Q: What is the target, and where does the binder sit?

A: It is a polymerase nucleotidyl transferase domain-containing protein from Alphaproteobacteria, possibly just one domain of it. A 75-residue helical minibinder is modelled against a stretch of helix and several loops. Every structure and binding verdict here comes from computation rather than experiment.

Q: These are the starting sequences.

Target: MNRFIGSQEEFLTDHASYFLDKKSLYLEIKKSIAEETNFPLSMIRICGSAYWGKSFKEGRAFTPGVSDLDVAIIDANAYVKLMSETRTITKGFTDLTQFPAYGNSVDRFKEYAIKKGIIITSMMPRTKTKKILDKASHTISRKYIEHFSKISFLIYDTEISFTDKQAPAFKKFNEEKI

Binder: MESFAERLARVAEEALADRDDPEEIRIINAYRILYNYHPDLGGDSEEGKKLRELFKKISSKLSPGRLEKARSKLR

The two are predicted to dock like this:
């Protein structure tokens, strides 16, 4: 039941490694995300290589101007809304032509949404809400191009889904500290 | 005061010069940085024109298949 307490404790503070010496910039970016997406600040979390300082999957340091800024939105209502919009635009998943044409977007979208409670917005059809998120990413990234290349939004249905997703990186981060 | 086009060019040039990466990775990174603002690339100005020339130069260093892969957002 509580095997994730360590990961949950890690994310009680609202910080990210890249921004530890740039706290006013961190706040400015989060406020911009909230304003452009209409999500409360408390639902917005910076994650990925900007958070840890590196990508454990790719083994690369967060590289200013080059790396994406990974942004989690932890909001059950947003998750349900995006799934409903996807179901509508795909006619109940009978018409898959609106999914991004690259890679295995359909399979990755369904796997993450069903098994993990995560909507990878780069792999979903261009619904009304996805268009808002894409516009927010473009508008904000343009202002901060020295810091990151673009914003990647992932929508989590619950905080547990978020902390579960972070657990492998948290474990690896702690192992490398030793 | 630096225009958006001048800022974007500087970020792309810094990626091209980043010796921590192999040359092809530097070119791909610079391409992705500029492609995010393609085709406008800083608008209808002298700085925008230079930025589009830079983008054309960088793009010419990659095969069509590499360009398509660089545009991919899949991780």
């Amino acid at each position: 039941m509580n095997r994730f307490i360590g990961s949950q404790e890690e994310f009680l503070t609202d910080h990210a490694s890249y921004f530890l010496d740039k706290k006013s910039l961190y706040l400015e970016i989060k406020k911009s995300i909230a304003e452009e997406t209409n999500f409360p600040l408390s639902m917005i979390r910076i994650c990925g290589s900007a958070y840890w300082g590196k990508s454990f999957k790719e083994g690369r340091a967060f590289t200013p101007g080059v790396s994406d800024l990974d942004v989690a939105i932890i909001d059950a209502n947003a998750y349900v809304k995006l799934m409903s919009e996807t179901r509508t635009i795909t006619k109940g998943f009978t018409d898959l032509t609106q999914f991004p044409a690259y890679g295995n977007s359909v399979d990755r979208f369904k796997e993450y949404a069903i098994k993990k409670g995560i909507i990878i917005t780069s792999m979903m059809p261009r619904t009304k809400t996805k268009k808002i998120l894409d516009k927010a990413s473009h508008t904000i990234s343009r202002k901060y191009i020295e810091h990151f290349s673009k914003i990647s939004f992932l929508i989590y249905d619950t905080e547990i889904s978020f902390t579960d997703k972070q657990a492998p990186a948290f474990k690896k981060f702690n192992e490398e500290k030793i | 005061m630096e225009s958006f086009a001048e800022r974007l060019a500087r970020v792309a040039e810094e990626a091209l010069a980043d010796r921590d990466d192999p040359e092809e990775i530097r070119i791909i990174n610079a391409y992705r940085i500029l492609y995010n603002y393609h085709p406008d690339l800083g608008g209808d100005s002298e700085e925008g024109k230079k930025l589009r020339e830079l983008f054309k130069k960088i793009s010419s260093k990659l095969s069509p298949g590499r360009l398509e892969k660089a545009r991919s957002k899949l991780r």

Which target residues form the site?

A: H138, S141, R142 and K143 are helical, while R60, T63, G65, V66, Y102, S122, I145, E146, S149 and K150 lie in loops. All swaps are in the binder, and each variant is compared with the parent sequence, the best design so far.

Q: Binder loop residue D21 forms a salt bridge with target R60, and R75 grazes target E58. Is D21F/R75N predicted to help, hinder, or neither?

A: To help, so it becomes the parent sequence. F21 rests against target R60 and T63, while N75 still only grazes E58. A ring covering that loop may be worth more than an exposed salt bridge, though neither swap is tested alone.

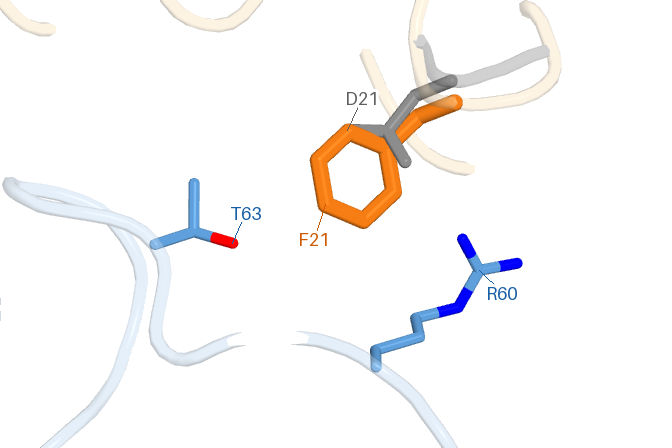
D21F beside target R60 and T63, with the old side chain gray, the new one orange and target residues blue. Dashes in these pictures mark polar contacts in a single prediction; only those that persist from model to model count as bonds in the text.

Q: In helix 2, I33 lies against target V66; R71 in helix 4 has no lasting contact. Does I33V/R71V retain less predicted affinity than the parent sequence?

A: Yes, less. V33 still reaches V66, and V71 makes no stable contact. Binder Y37 gains a hydrogen bond to the target S149 backbone, but binder N36 loses its own, and packing on target R60 and Y102 disappears. The shorter side chain may reseat the helix.

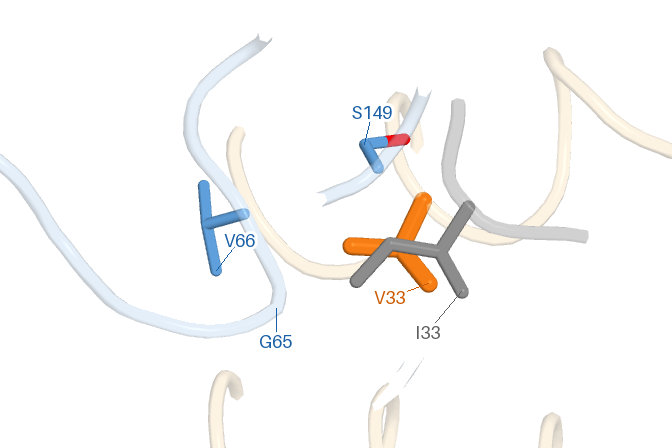
I33V with target G65, V66 and S149.

Q: F4 in helix 1 packs against target R142 and I145, and K73 brushes target S122 and M123. Is the computed effect of F4W/K73R enhancing, neutral, or detrimental?

A: Enhancing, and both swaps join the parent sequence. W4 keeps the packing and adds a hydrogen bond to the R142 backbone; tryptophan has a ring NH that phenylalanine lacks. R73 has no steady partner, so W4 seems the likelier contributor.

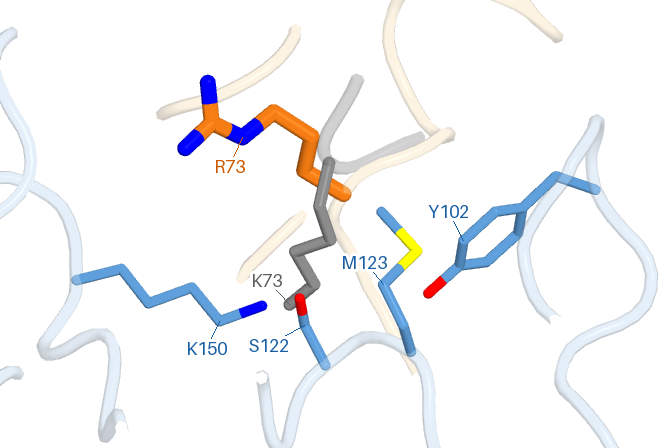
K73R with target Y102, S122, M123 and K150.

Q: R32 in helix 2 skims target S149, and I33 touches target V66. Should I expect R32Q/I33V to leave binding intact, or change it?

A: Expect a change for the worse. Q32 loses touch, while V33 stays on V66. Polar contacts appear with target S141 and D68, but binder V11 leaves target I145 and binder N36 loses a hydrogen bond to S149. Both variants with V33 fall behind, hinting that isoleucine fits better.

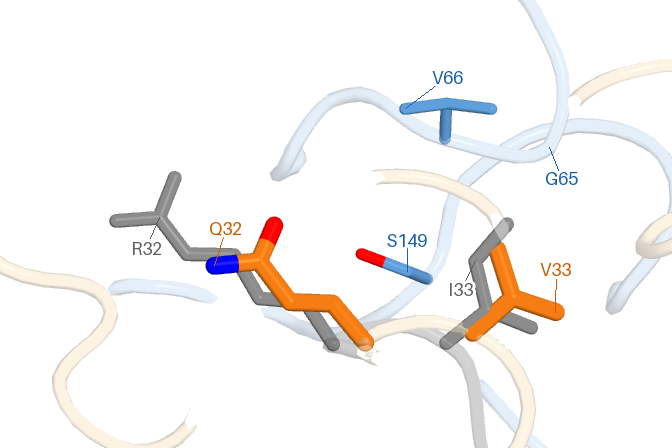
R32Q/I33V with target G65, V66 and S149.

Q: W4 packs on target R142 and I145 and bonds to the R142 backbone. Y37 in helix 2 covers target H138, R142 and I145, hydrogen bonding to the S141 and R142 backbones. What's the likely effect of W4F/Y37H?

A: Likely a loss in binding. F4 keeps only the packing. H37 lies against S141, R142 and I145 and bonds to the S149 backbone, but gives up H138 and both original hydrogen bonds. A new salt bridge from binder D40 to R142 apparently cannot make up for the smaller rings.

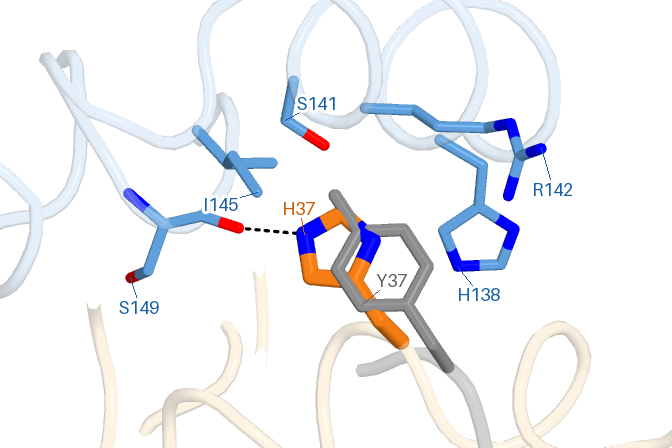
Y37H with target H138, S141, R142, I145 and S149.

Q: N29 in helix 2 sits against target V66, and Y37 spans the target helix. Does N29D/Y37H impair predicted binding?

A: Yes, it does. D29 keeps V66 and gains a salt bridge with target R60, but H37 again lacks tyrosine's backbone hydrogen bonds and its contact with H138. Histidine may be too short to replace it, though D29 could share the blame.

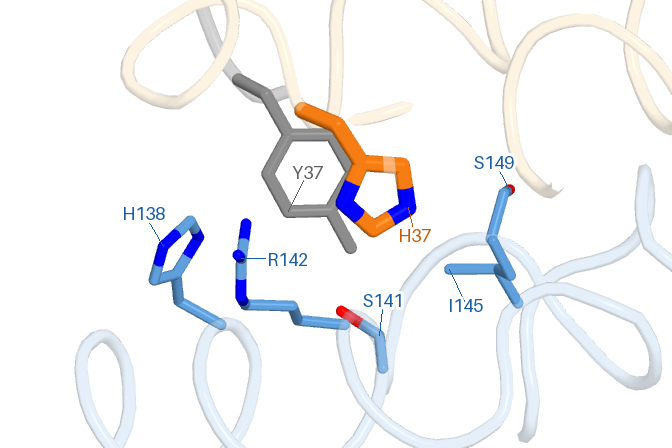
Y37H with target H138, S141, R142, I145 and S149.

Q: R7 in helix 1 bonds to the target K143 backbone, lies along I145 and pairs with E146. Binder A15 just reaches target V66. What's your verdict on R7A/A15G?

A: A major hindrance, by prediction. No reliable bound arrangement emerges, so new contacts cannot be read. Alanine can do none of that arginine's jobs, and glycine tends to loosen helices; either could matter.

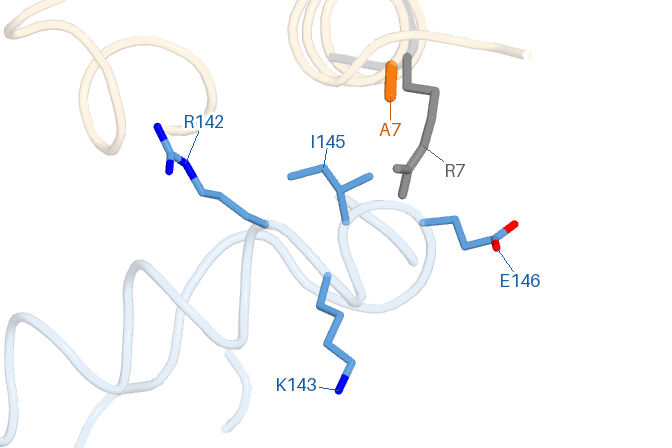
R7A with target R142, K143, I145 and E146.

Q: In helix 4, the binder's own G65 has no steady contact, and S72 leans on target Y102. Does G65E/S72H retain less predicted affinity?

A: No, about the same, and the parent sequence stays. H72 still meets Y102, and E65 has no partner. Binder R73 gains a salt bridge with target D68 but also nears the positive K150, effects that may cancel.

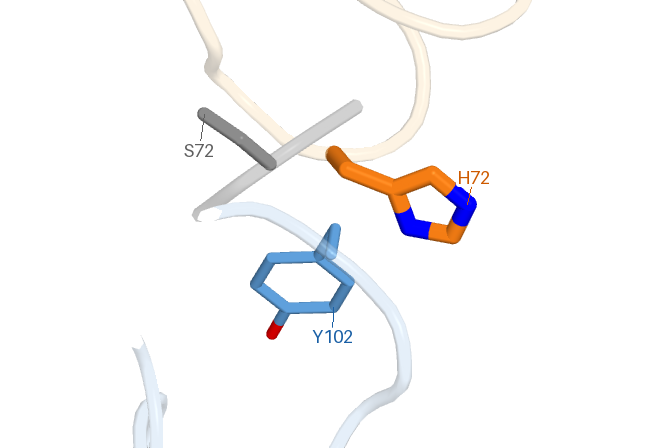
S72H with target Y102.

Q: L8 in helix 1 packs against target I145, and I25 in helix 2 grazes target R60. How would you classify L8M/I25V?

A: Detrimental in the model. M8 keeps I145, while V25 loses touch. Binder I33 shifts from target V66 to S149, and binder N36 loses a hydrogen bond to S149. Flexible methionine and smaller valine may support the helices less well.

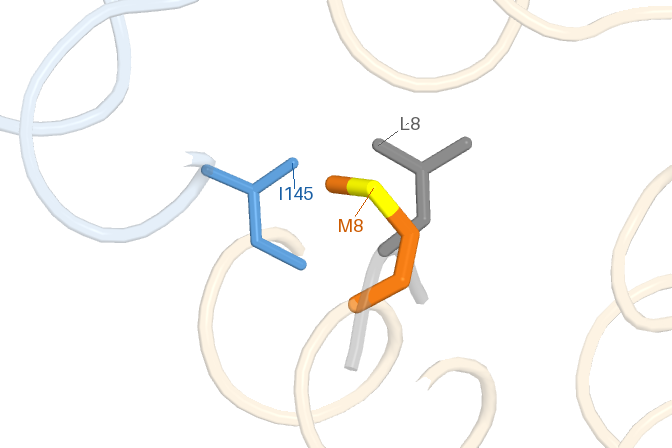
L8M with target I145.

Q: W4 packs and hydrogen bonds at target R142, and R10 in helix 1 forms a salt bridge with target E146. Should I expect W4F/R10A to leave binding intact?

A: No, expect it to weaken. F4 still packs on R142 and I145 without the hydrogen bond, and A10 contacts nothing. Two polar links vanish together, so the cost of each is unclear.

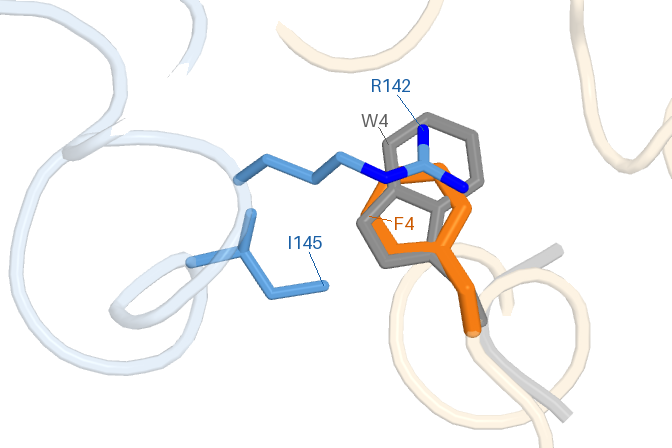
W4F with target R142 and I145.

Q: W4 also covers target I145, while the terminal N75 now brushes target S122. What's the likely effect of W4Q/N75D?

A: Likely a large loss in binding, with no trustworthy placement on the target. Glutamine can donate hydrogen bonds but lacks a broad nonpolar face. That seems a likelier cause than the lightly engaged tail, although the added negative charge could contribute.

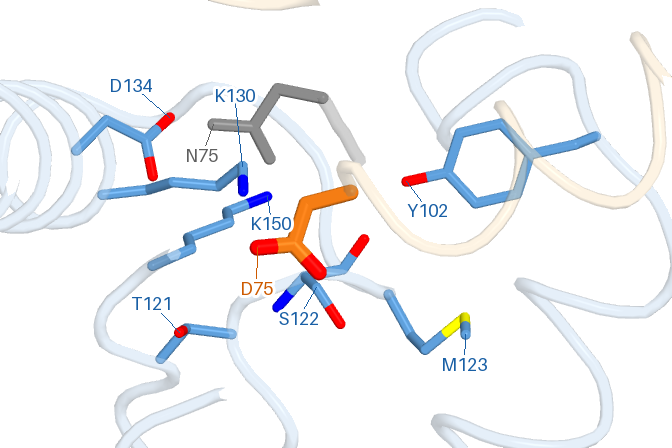
N75D, with the variant laid onto the earlier design's pose, near target Y102, T121, S122, M123, K130, D134 and K150.

Q: V11 in helix 1 nestles against target G65, I145 and E146; R73 has no stable partner. Does V11I/R73I impair predicted binding?

A: Yes, severely. I11 keeps the same neighbours and I73 gains target S122, but binder R7 and N36 lose hydrogen bonds to the target K143 backbone and S149. An extra methyl group may crowd a snug spot, though the contacts don't fully explain so large a drop.

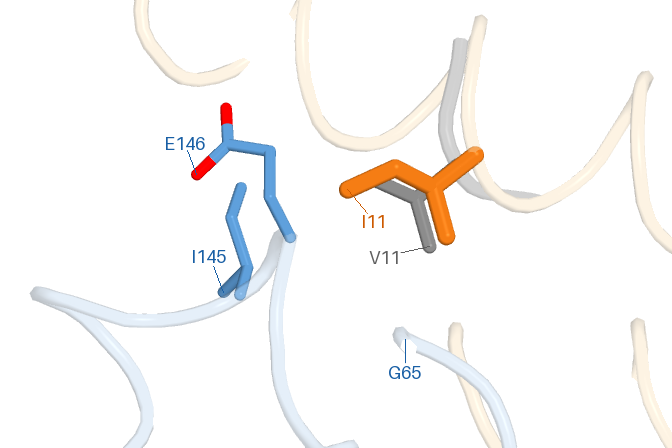
V11I with target G65, I145 and E146.

Q: W4 and L8 both press on target I145, and W4 also holds R142. Is W4M/L8M a help, a hindrance, or neither?

A: A severe predicted hindrance, with no dependable complex to inspect. Methionine is nonpolar but offers neither a flat ring nor its NH. The other M8 variant suffers less, which points tentatively to the loss of W4.

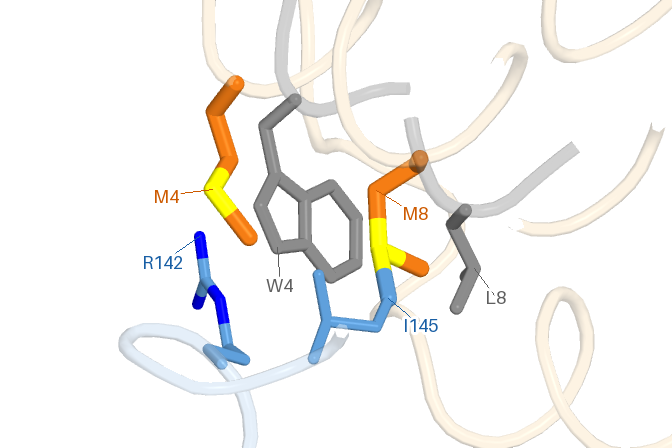
W4M/L8M with target R142 and I145.

Q: In the tail, L74 skims target Y102, S122 and K150, and N75 skims S122. Does L74P/N75S retain less predicted affinity?

A: No, roughly the same, so it is not adopted. P74 settles on target M123, and S75 brushes target D68, D70 and S122. These peripheral contacts appear interchangeable.

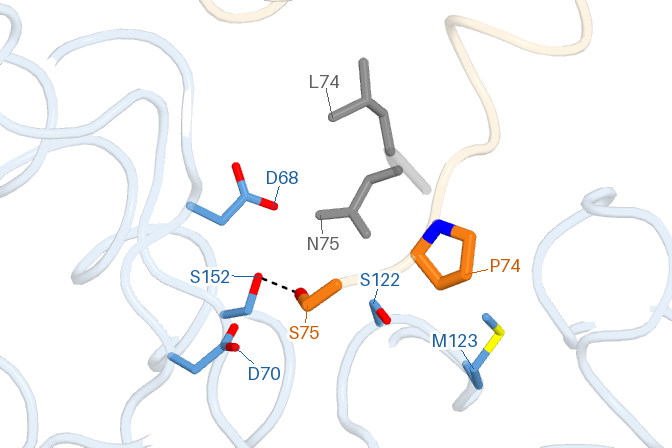
L74P/N75S, with the old binder laid onto the new pose, near target D68, D70, S122, M123 and S152.

Q: Y37 packs on target H138, R142 and I145 while bonding to the backbone there, and N75 grazes target S122. Is Y37E/N75H enhancing, neutral, or detrimental?

A: Strongly detrimental, as computed. E37 makes only a salt bridge with R142, and H75 brushes target E58. Binder W4, V11 and S72 also lose packing on target I145, G65 and Y102, respectively. A charge pair seems a poor substitute for tyrosine's ring and hydrogen bonds.

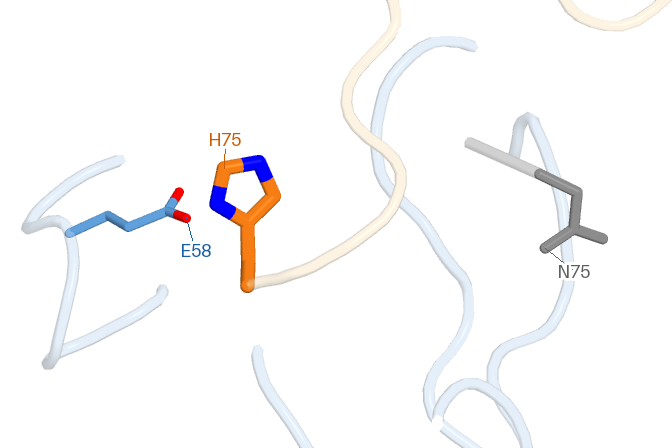
N75H, with the old binder laid onto the new pose, near target E58.

Q: Loop residue D18 lightly touches target T63, and N29 rests on target V66. Should I expect D18Q/N29Y to change binding?

A: Expect it to become much worse. Q18 loses contact, while Y29 keeps V66 and hydrogen bonds to target R60. Binder Y37 gains a bond to target S141, and binder N36 loses one to S149. The bulky ring might displace helix 2, but these contacts hardly account for the size of the loss.

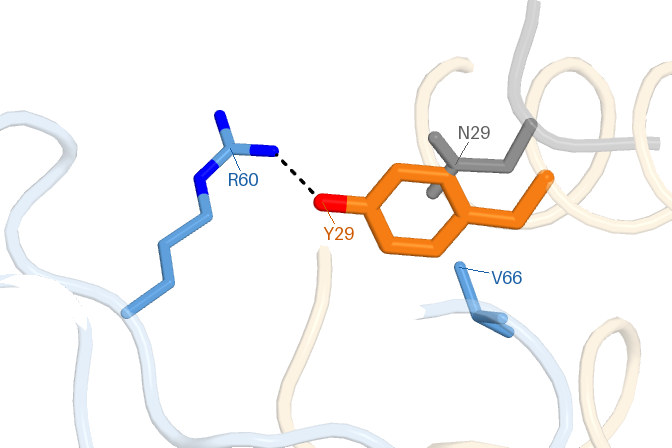
N29Y with target R60 and V66.

Q: F21 lies on target R60 and T63, and N36 in helix 2 hydrogen bonds to the side chain and backbone of target S149. What's the likely effect of F21Y/N36W?

A: Likely no real change, so the parent sequence stands. Y21 adds a hydrogen bond to T63. W36 trades S149 for packing on target S137, H138 and K150 and bonds to H138 and S141, while binder W4 slips off I145. The gains and losses may balance.

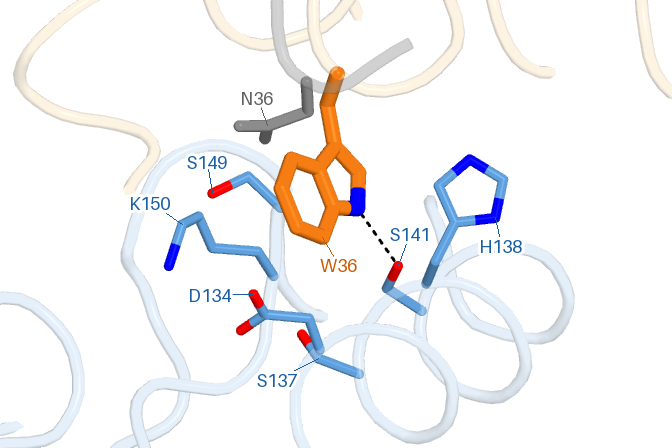
N36W with target D134, S137, H138, S141, S149 and K150.

Q: Which design is best overall?

A: The one carrying F4W/D21F/K73R/R75N. It is predicted to bind far better than the start, with a confidently modelled interface.

Final sequence: MESWAERLARVAEEALADRDFPEEIRIINAYRILYNYHPDLGGDSEEGKKLRELFKKISSKLSPGRLEKARSRLN

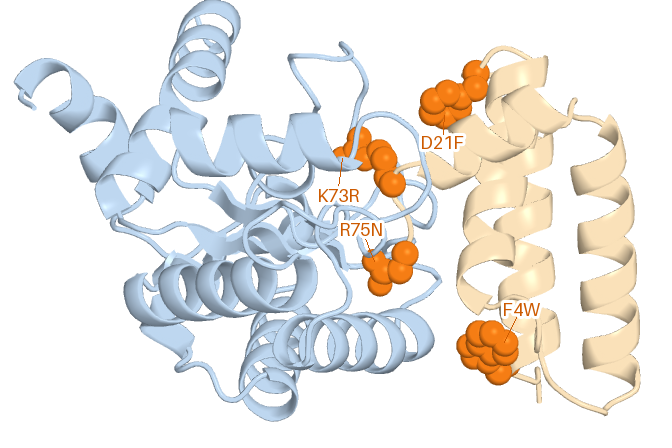
The whole final complex, with the target pale blue, the binder pale orange and side chains that differ from the start as orange spheres.

Q: What does this target want from a binder?

A: Since swaps come in pairs, single-position preferences are inferences. The predictions favor surrounding target R142 and I145 with aromatics that also hydrogen bond to the backbone, namely binder W4 and Y37. Alongside them, they favor leucine at binder position 8, compact valine at 11, and arginines at 7 and 10 facing target E146.

Against the target's R60 to V66 loop, they favor an aromatic at binder position 21, asparagine at 29 and isoleucine at 33. Binder N36 supplies hydrogen bonds to target S149, though a variant with tryptophan there does about as well. Binder positions 72, 74 and 75 appear more tolerant.

The predictions argue against shrinking the rings at binder positions 4 and 37, removing the helix 1 arginines, or enlarging 11 and 29. A new salt bridge or hydrogen bond is no assurance of better predicted binding, especially when existing contacts are lost.